Mutations in a minibinder designed against thioredoxin from Nitrospirota

Target sequence: MIPEATDHSFDRIIENSPTPVLVEFWSPTCRNCRALLYELDRLSEERGDEIAIYKMDVTENYQIPAEYEISSLPALALFSKGKFVQFIGGMGKKSAIESAVQKALALRERSGRHFITDRTK

Starting binder sequence: RLEEIYERLARAFAGDQMAKFDGRRYARRYLAGDLSAEEVIRKAAEVSPALRPKMIRIIRDLQ

Predicted starting complex, target first:
Amino acid sequence: MIPEATDHSFDRIIENSPTPVLVEFWSPTCRNCRALLYELDRLSEERGDEIAIYKMDVTENYQIPAEYEISSLPALALFSKGKFVQFIGGMGKKSAIESAVQKALALRERSGRHFITDRTK
Amino acid sequence: RLEEIYERLARAFAGDQMAKFDGRRYARRYLAGDLSAEEVIRKAAEVSPALRPKMIRIIRDLQ
């Protein structure tokens, strides 16, 4: 079962997570949101030690959704090391979500990782 | 007044499309007393080294 994030807990969750964090912005009346939550629950069962997954009900929370310009549902946001990485689009099955997340994290690693190499390059 | 302070802080981060969303959260937390001036400056520097001195100036002007 995917835990809830709220306007009050969000900062702690994002800042203190040792893993990347996915947050689905959702509402109880949104069918596509519930379908995505099902896929995320399966992903959490398989990869829960590698990625933390939360849901935020936009009918009960408004501060964080407004700050991130959430205007349509579902919205899936990826965070890493306390920072927003990107929204994950093209959300279908668990494997597509997983691939999109891995790709997004790999791009962030390249852009932020380069510093000094011990060789050429 | 608080809205103006919020807008100045959040706008400083908005030069980076990804940082603009986090910047709104940082501005809110600073005004709420949940982030210190030093912490906001550090987060600005993480976005861009050039933003550090700008954020220092902004915060000093607000005090």
């Amino acid at each position: 079962m995917i835990p809830e994030a709220t306007d009050h807990s969000f900062d702690r969750i994002i800042e203190n997570s040792p893993t990347p964090v996915l947050v689905e912005f959702w509402s109880p009346t949104c069918r596509n949101c519930r379908a995505l939550l099902y896929e995320l629950d399966r992903l959490s069962e398989e990869r829960g030690d590698e990625i933390a997954i939360y849901k935020m009900d936009v009918t009960e929370n408004y501060q964080i959704p407004a700050e991130y310009e959430i205007s349509s549902l579902p919205a899936l946001a990826l965070f890493s090391k306390g920072k927003f990485v990107q929204f994950i689009g093209g959300m279908g099955k668990k494997s597509a979500i997983e691939s999109a997340v891995q790709k997004a994290l790999a791009l962030r690693e390249r852009s932020g990782r380069h510093f000094i190499t011990d060789r050429t390059k | 007044r608080l809205e103006e302070i919020y807008e100045r802080l959040a706008r400083a981060f908005a030069g980076d499309q990804m940082a603009k969303f986090d910047g709104r959260r940082y501005a809110r937390r600073y005004l709420a007393g949940d982030l210190s001036a030093e912490e906001v400056i550090r987060k600005a520097a993480e976005v861009s080294p050039a933003l550090r001195p700008k954020m220092i100036r902004i915060i000093r002007d607000l005090q």

All structures and effects on binding described here are computed predictions, not laboratory measurements.

Step 1. The starting binder receives F21H and R29K in helix 2 and K43R in helix 3. Phe21 rests against target Tyr68, Glu69, Phe84 and Phe87, Arg29 forms salt bridges with target Asp11 and Glu15, and Lys43 also pairs with Glu15. The variant is a poorer predicted binder and is set aside. Lys29 preserves both bridges, but Arg43 has no lasting contact, and His21 loses target Phe87 while hydrogen bonding to the Glu67 backbone. Reduced nonpolar contact or the missing ion pair could be responsible.

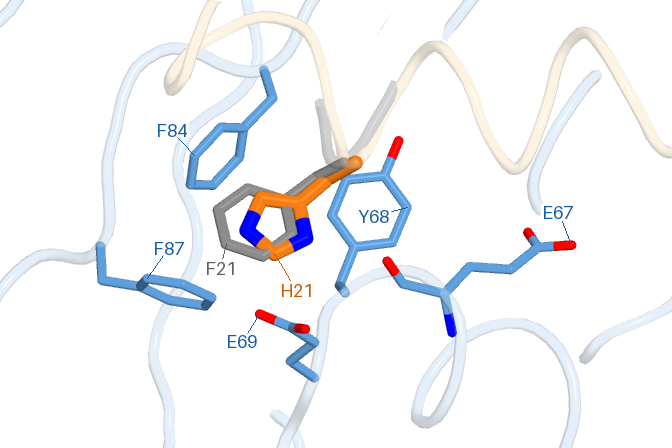
F21H near target Tyr68, Phe84 and Phe87, with the old side chain in gray, the new one in orange and target residues in blue. Throughout, dashed lines are the polar contacts of just the one model drawn; the description keeps to bonds found in a majority of the models.

Step 2. D16Y changes a loop residue with no steady target contact, while F21L and R24K change helix 2. Phe21 covers the target's aromatic patch, and Arg24 hydrogen bonds to the backbone of target Glu67 and pairs with Glu69. Together the mutations are predicted to boost binding, and this design becomes the running best. Leu21 keeps all the phenylalanine's partners, Lys24 keeps the salt bridge without the hydrogen bond, and Tyr16 stays unengaged. Leucine may fit the patch more easily, although no mutation can be credited alone.

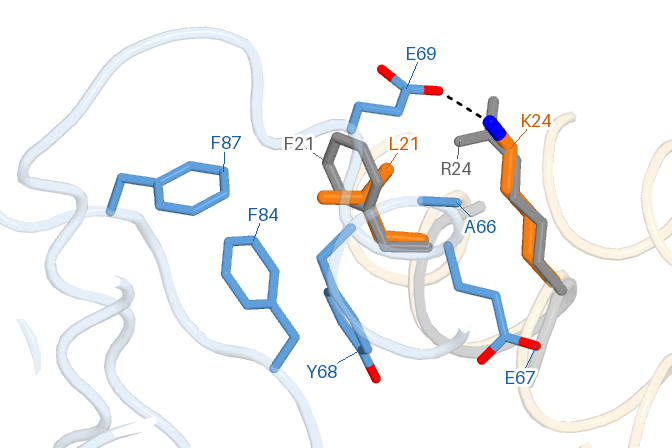
F21L and R24K beside target Glu67, Tyr68, Glu69 and Phe84.

Step 3. R28S shortens a helix 2 arginine that bridges target Asp11 and Glu67 and lies against Gln63. This is predicted to destabilize the complex severely, and Arg28 is retained. The variant has no reliable docked position. Serine is short and uncharged, so it presumably cannot link two acidic residues on separate target helices.

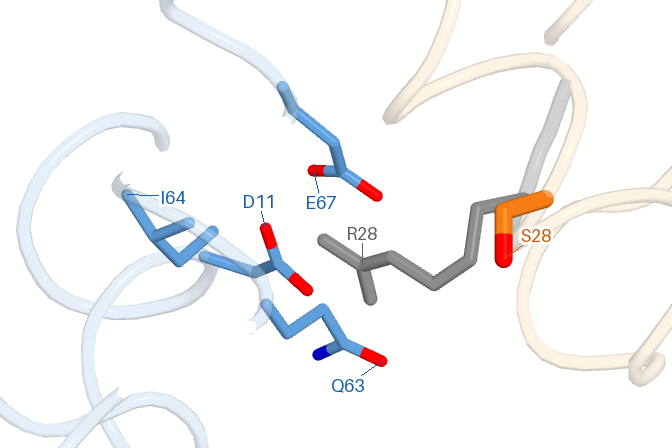
R28S overlaid on the earlier design's pose, near target Asp11, Gln63 and Glu67.

Step 4. K20I, L21F and D22M alter consecutive helix 2 residues. Lys20 pairs with target Glu69, Leu21 sits on the aromatic patch, and Asp22 hydrogen bonds to target Tyr68 and the Phe84 backbone. The combination is predicted to be strongly deleterious and is dropped. No bound arrangement emerges with confidence, plausibly because nonpolar side chains at 20 and 22 cannot reproduce these polar interactions.

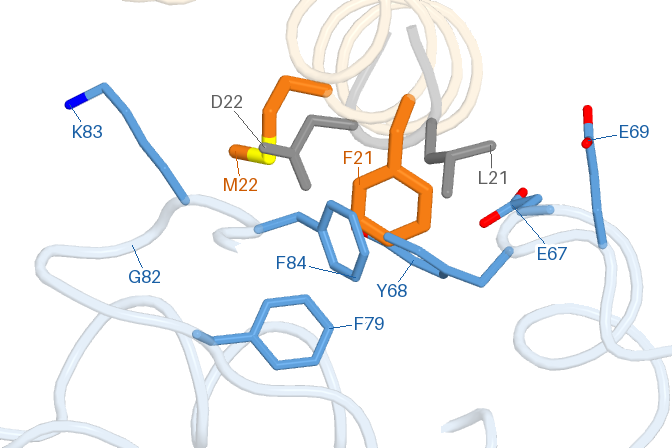
L21F and D22M superimposed on the earlier pose, near target Tyr68, Glu69 and Phe84.

Step 5. D22N, K24Y and R28M replace the hydrogen-bonding aspartate, the lysine paired with target Glu69, and the arginine spanning target Asp11 and Glu67. The result is a far poorer predicted binder, leaving the running best unchanged. Its placement on the target is uncertain. Removing two positive charges opposite an acidic surface is a likely cause, though asparagine may contribute.

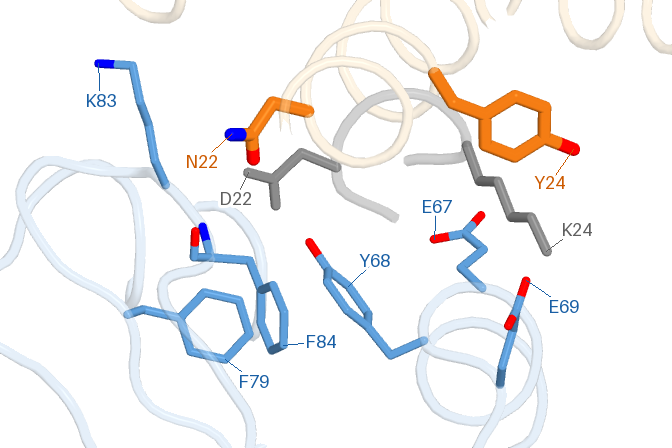
D22N and K24Y on the earlier pose, with target Glu67, Tyr68, Glu69 and Phe84.

Step 6. L21F and K43R accompany R25K in helix 2. Leu21 touches the aromatic patch and Lys43 pairs with target Glu15. Arg25 lies against target Phe10 and Tyr68, bridges Asp11 and Glu15, and hydrogen bonds to Tyr68 and the Gly82 backbone. These mutations are predicted to diminish binding sharply and are not kept. Phe21 and Arg43 preserve their predecessors' contacts, but Lys25 loses target Phe10, Asp11 and Tyr68, and binder Asp22 also loses its bond to Tyr68. New hydrogen bonds to the target Glu67 backbone apparently do not compensate. Lysine probably cannot match the many simultaneous contacts of arginine's flat guanidinium group.

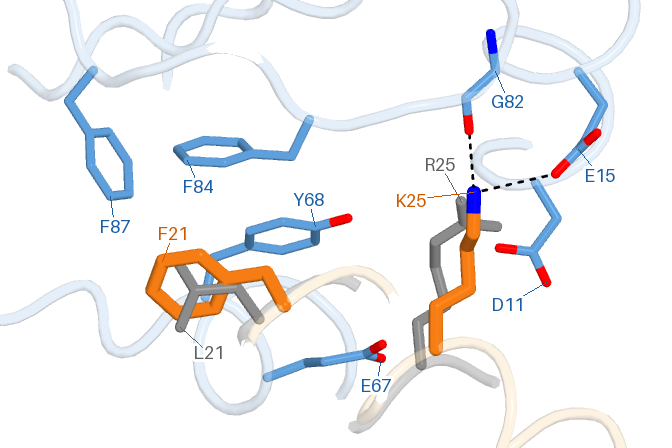
R25K and L21F among target Asp11, Glu15, Tyr68 and Phe84.

Step 7. M18K, K20R and L31V all fall in helix 2. Met18 grazes target Phe84, Lys20 pairs with target Glu69, and Leu31 has no persistent partner on the target. The set is predicted to be beneficial and enters the running best. Contacts at these positions are essentially unchanged and do not explain the gain. Arginine might pair more favorably with Glu69, but that effect is not isolated.

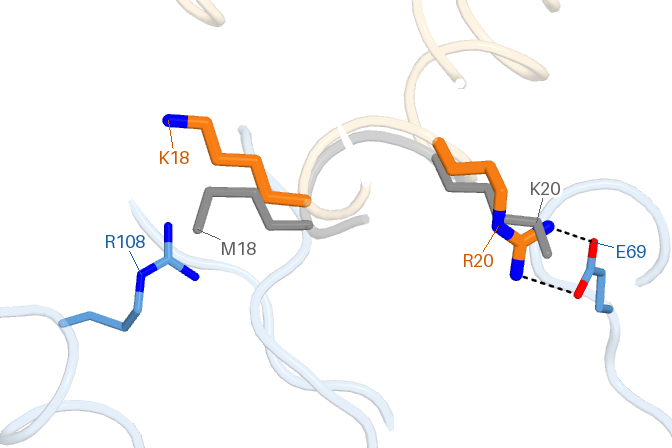
K20R and M18K, with target Glu69 and Arg108.

Step 8. R25F places an aromatic ring where arginine lies against target Phe10, Ile64 and Tyr68, pairs with Asp11 and hydrogen bonds to Tyr68. Binding is predicted to diminish greatly, so Arg25 stays. The model cannot place this variant confidently. Although the site is partly hydrophobic, it appears to need the charge and hydrogen-bond donors that phenylalanine lacks.

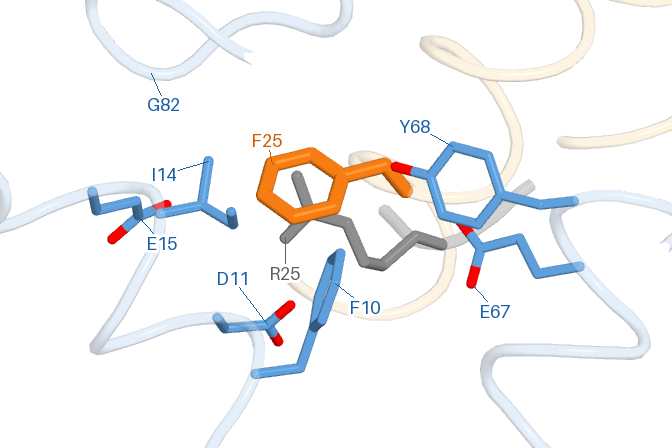
R25F near target Phe10, Asp11, Glu15 and Tyr68.

Step 9. P53E replaces a helix 4 proline that makes no steady contact with the target. The mutation is predicted to stabilize the complex and is carried forward. Glu53 makes no such contact either, so the interface offers no explanation. Glutamate is generally better suited to helices than proline and may support the binder's own fold.

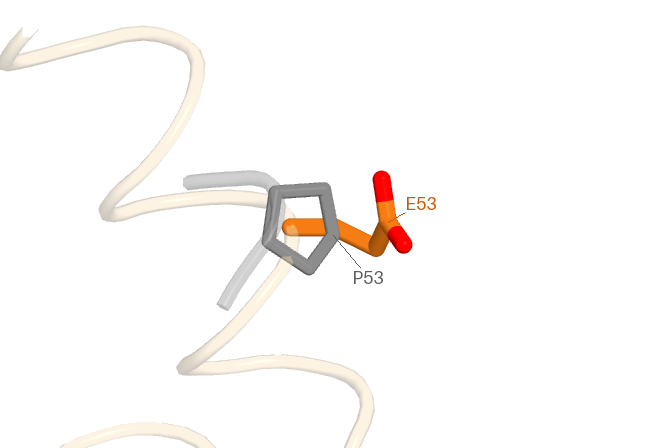
P53E, with no target residue close enough to be drawn.

Step 10. L21F, D22E and K24R each enlarge a helix 2 side chain. Leu21 contacts target Tyr68, Glu69 and Phe84, Asp22 bonds to Tyr68 and the Phe84 backbone, and Lys24 pairs with Glu69. This much poorer predicted binder is discarded. Phe21 reaches target Phe87 and Arg24 adds a hydrogen bond to the Glu67 backbone, but Glu22, while still bonded to Tyr68, loses the Phe84 backbone bond and contact with Lys83. Its extra methylene may spoil a closely defined geometry.

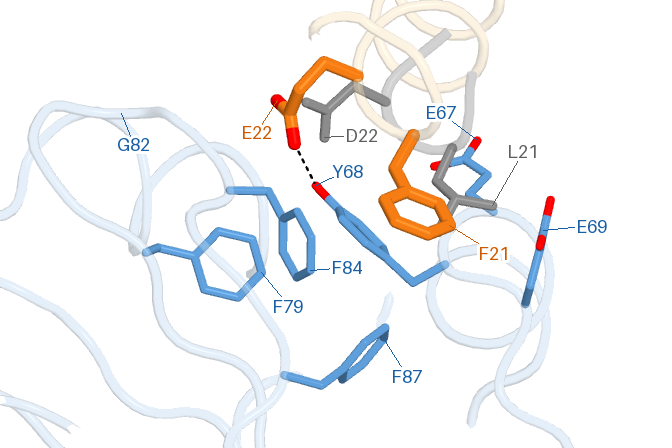
L21F and D22E beside target Tyr68, Phe84 and Phe87.

Step 11. R20L substitutes leucine for the arginine paired with target Glu69. On its own, the mutation is predicted to be highly deleterious, and it is not adopted. Leu20 makes no lasting contact, and binder Arg28 also loses its bridge to target Asp11. The ion pair at position 20 may therefore help to seat the whole helix.

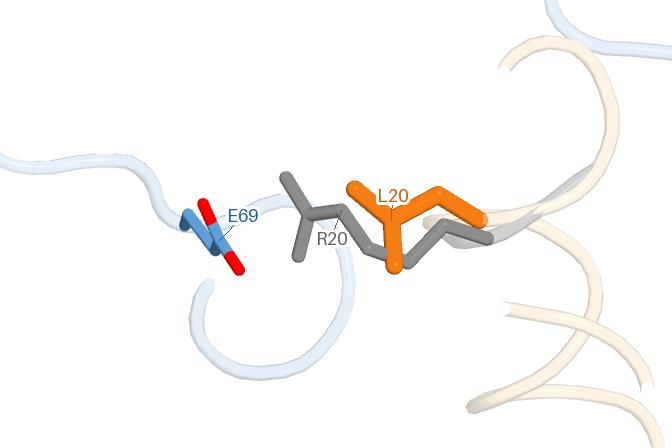
R20L opposite target Glu69.

Step 12. K18F, D22E and R28M alter a lysine that brushes target Phe84, the aspartate bonded to target Tyr68 and Phe84, and the arginine bridging target Asp11 and Glu67. They are predicted to destabilize the complex greatly, and the running best stands. No dependable pose is obtained. Losing the charge at 28 could suffice, as step 3 suggests, and the longer acid at 22 may add to the cost.

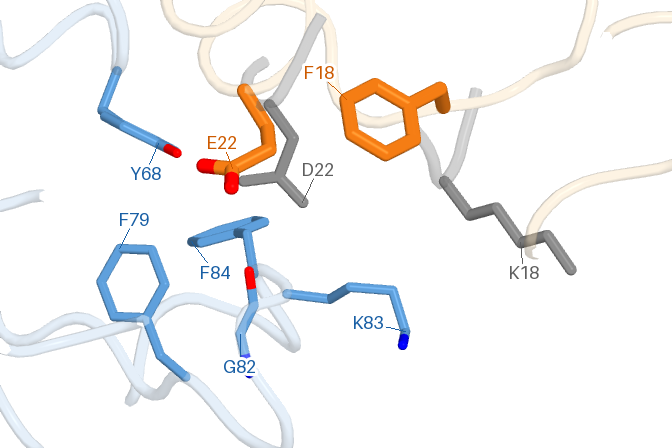
D22E and K18F laid over the earlier pose, near target Tyr68, Lys83 and Phe84.

Step 13. D22S trims the aspartate that lies along target strand residues Lys83 and Phe84 and bonds to Tyr68 and the Phe84 backbone. Predicted binding diminishes steeply, and Asp22 is kept. Ser22 only skims target Phe84, and binder Arg25 loses its hold on target Tyr68, although binder Arg29 gains a bridge to Glu15. Aspartate thus seems both to anchor the helix and to help position Arg25.

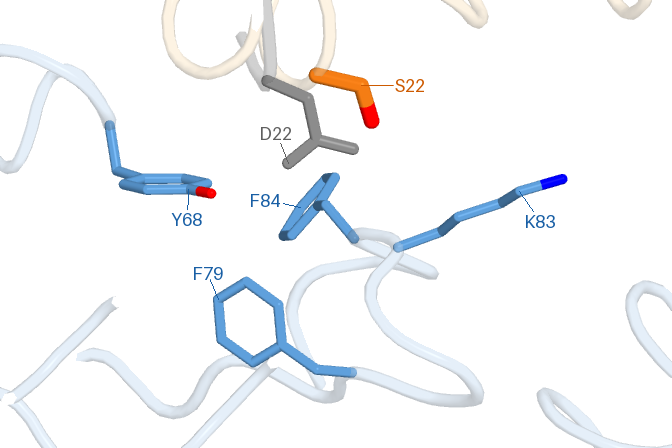
D22S near target Tyr68, Lys83 and Phe84.

Step 14. R25K, Y26H and R28I change both arginines that share target Asp11, along with a helix 2 tyrosine lightly touching target Glu15, Gly82 and Lys83. The trio is predicted to be strongly deleterious and is rejected. The binder's position is no longer well defined, probably reflecting disruption of both arginine networks. The part played by His26 is unknown.

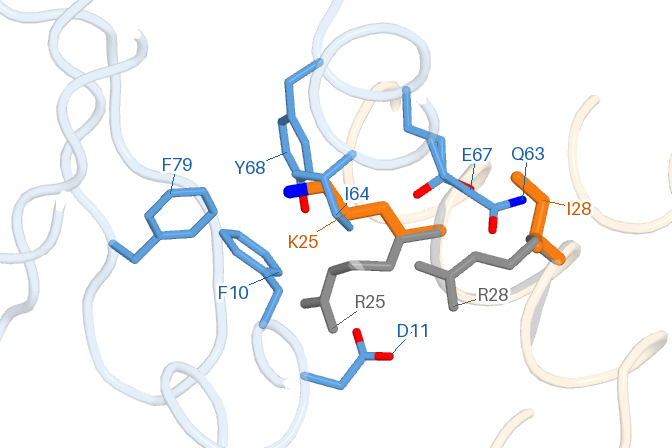
R25K and R28I overlaid on the earlier pose, near target Asp11, Glu67 and Tyr68.

Step 15. R20W puts tryptophan in place of the arginine that pairs with Glu69 in a target loop. The variant is a far poorer predicted binder, so Arg20 remains. Trp20 leans against Glu69 without a salt bridge, while binder Lys24 and Arg25 add contacts with target Glu67 and Asp11, respectively. Taken with step 11, this suggests that bulk cannot substitute for positive charge here.

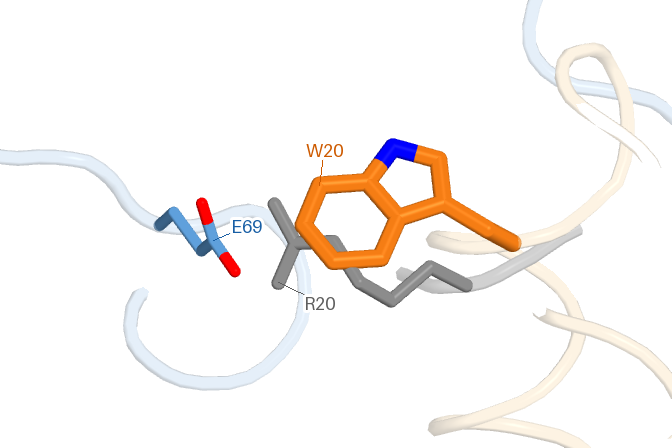
R20W beside target Glu69.

Step 16. R20Q, L21F and R29E replace the partner of target Glu69, the leucine on the aromatic patch, and the arginine paired with target Asp11. A large destabilization of the complex is predicted, and none is retained. The variant cannot be docked with confidence. Gln20 cannot form a salt bridge, and Glu29 would be expected to repel target Asp11.

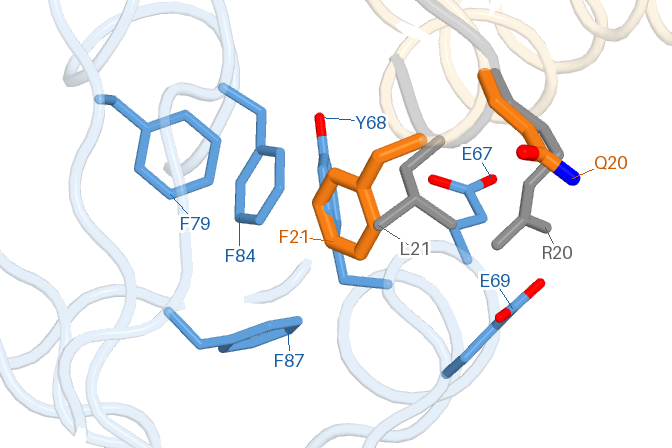
L21F and R20Q on the earlier pose, near target Tyr68, Glu69 and Phe84.

Step 17. A10G in helix 1 and E53F in helix 4 change residues without steady target contacts, while D22E lengthens the aspartate bonded to target Tyr68 and Phe84. Together they are predicted to diminish binding drastically and are set aside. No convincing pose results. Glu22 is again suspect, but glycine could also loosen helix 1, and Phe53 removes the glutamate gained in step 9.

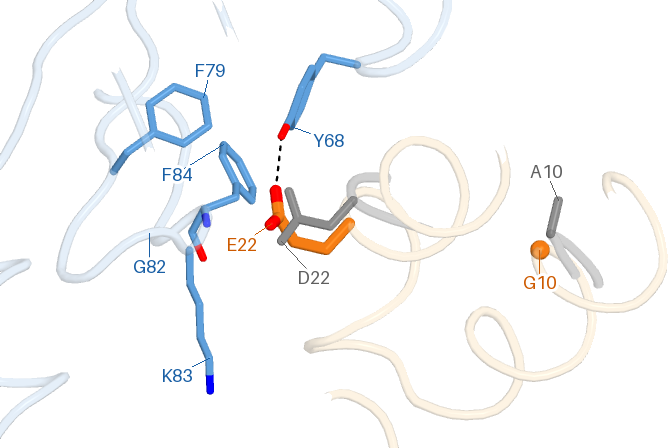
D22E and A10G, with target Tyr68, Lys83 and Phe84.

Step 18. E7R in helix 1 and D61E in helix 4 affect residues that do not engage the target. They accompany K24R, which replaces the lysine resting on target Glu67 and paired with Glu69. The combination is predicted to be deleterious, and the running best is unchanged. Arg24 keeps the salt bridge and Arg7 and Glu61 remain unengaged, but binder Arg25 loses its bond to the target Gly82 backbone. That loss may matter, though its cause is unclear.

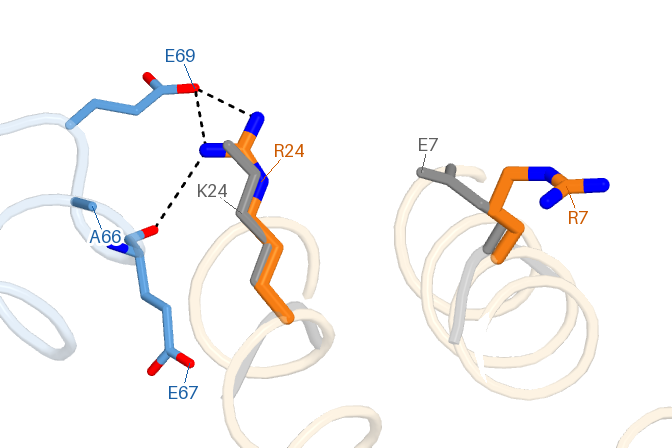
K24R and E7R, with target Ala66, Glu67 and Glu69.

The best design overall is that of step 9, which carries D16Y, M18K, K20R, F21L, R24K, L31V and P53E. It has a confidently modelled interface and is a far better predicted binder than the starting design.

Final binder sequence: RLEEIYERLARAFAGYQKARLDGKRYARRYVAGDLSAEEVIRKAAEVSPALREKMIRIIRDLQ

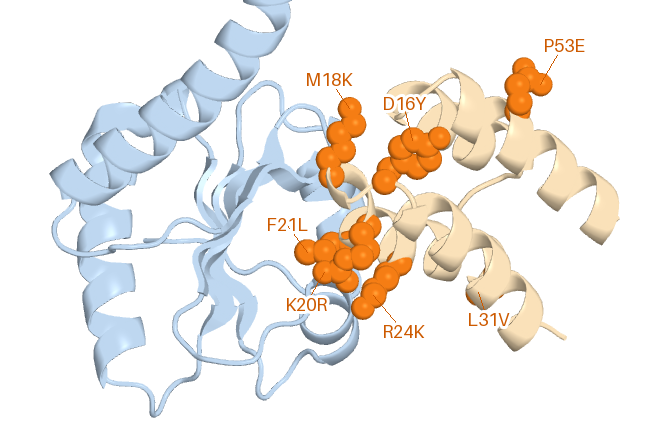
The final complex, with the target in pale blue, the binder in pale orange and side chains that differ from the start as orange spheres.

Against this target, the predictions favor a binder whose helix 2 presents positive charges to an acidic surface. Single mutations give the firmest support to binder Arg20 opposite target Glu69, Arg28 between target Asp11 and Glu67, and Arg25 in the mixed aromatic and acidic site formed by target Phe10, Asp11, Glu15 and Tyr68. They likewise support binder Asp22, whose short carboxylate side chain suits target Tyr68 and the Phe84 backbone.

Binder Leu21 on the aromatic patch and Lys24 near target Glu69 are also favored, but only on evidence from combined mutations. Binder Arg29, Lys43 and Glu46 complete the interface by pairing with target Asp11, Glu15 and Lys83, respectively. Away from the interface, glutamate is preferred to proline at binder position 53. The predictions argue against neutralizing positions 20, 25 or 28, against shortening or lengthening Asp22, and against trading a salt bridge for hydrophobic bulk.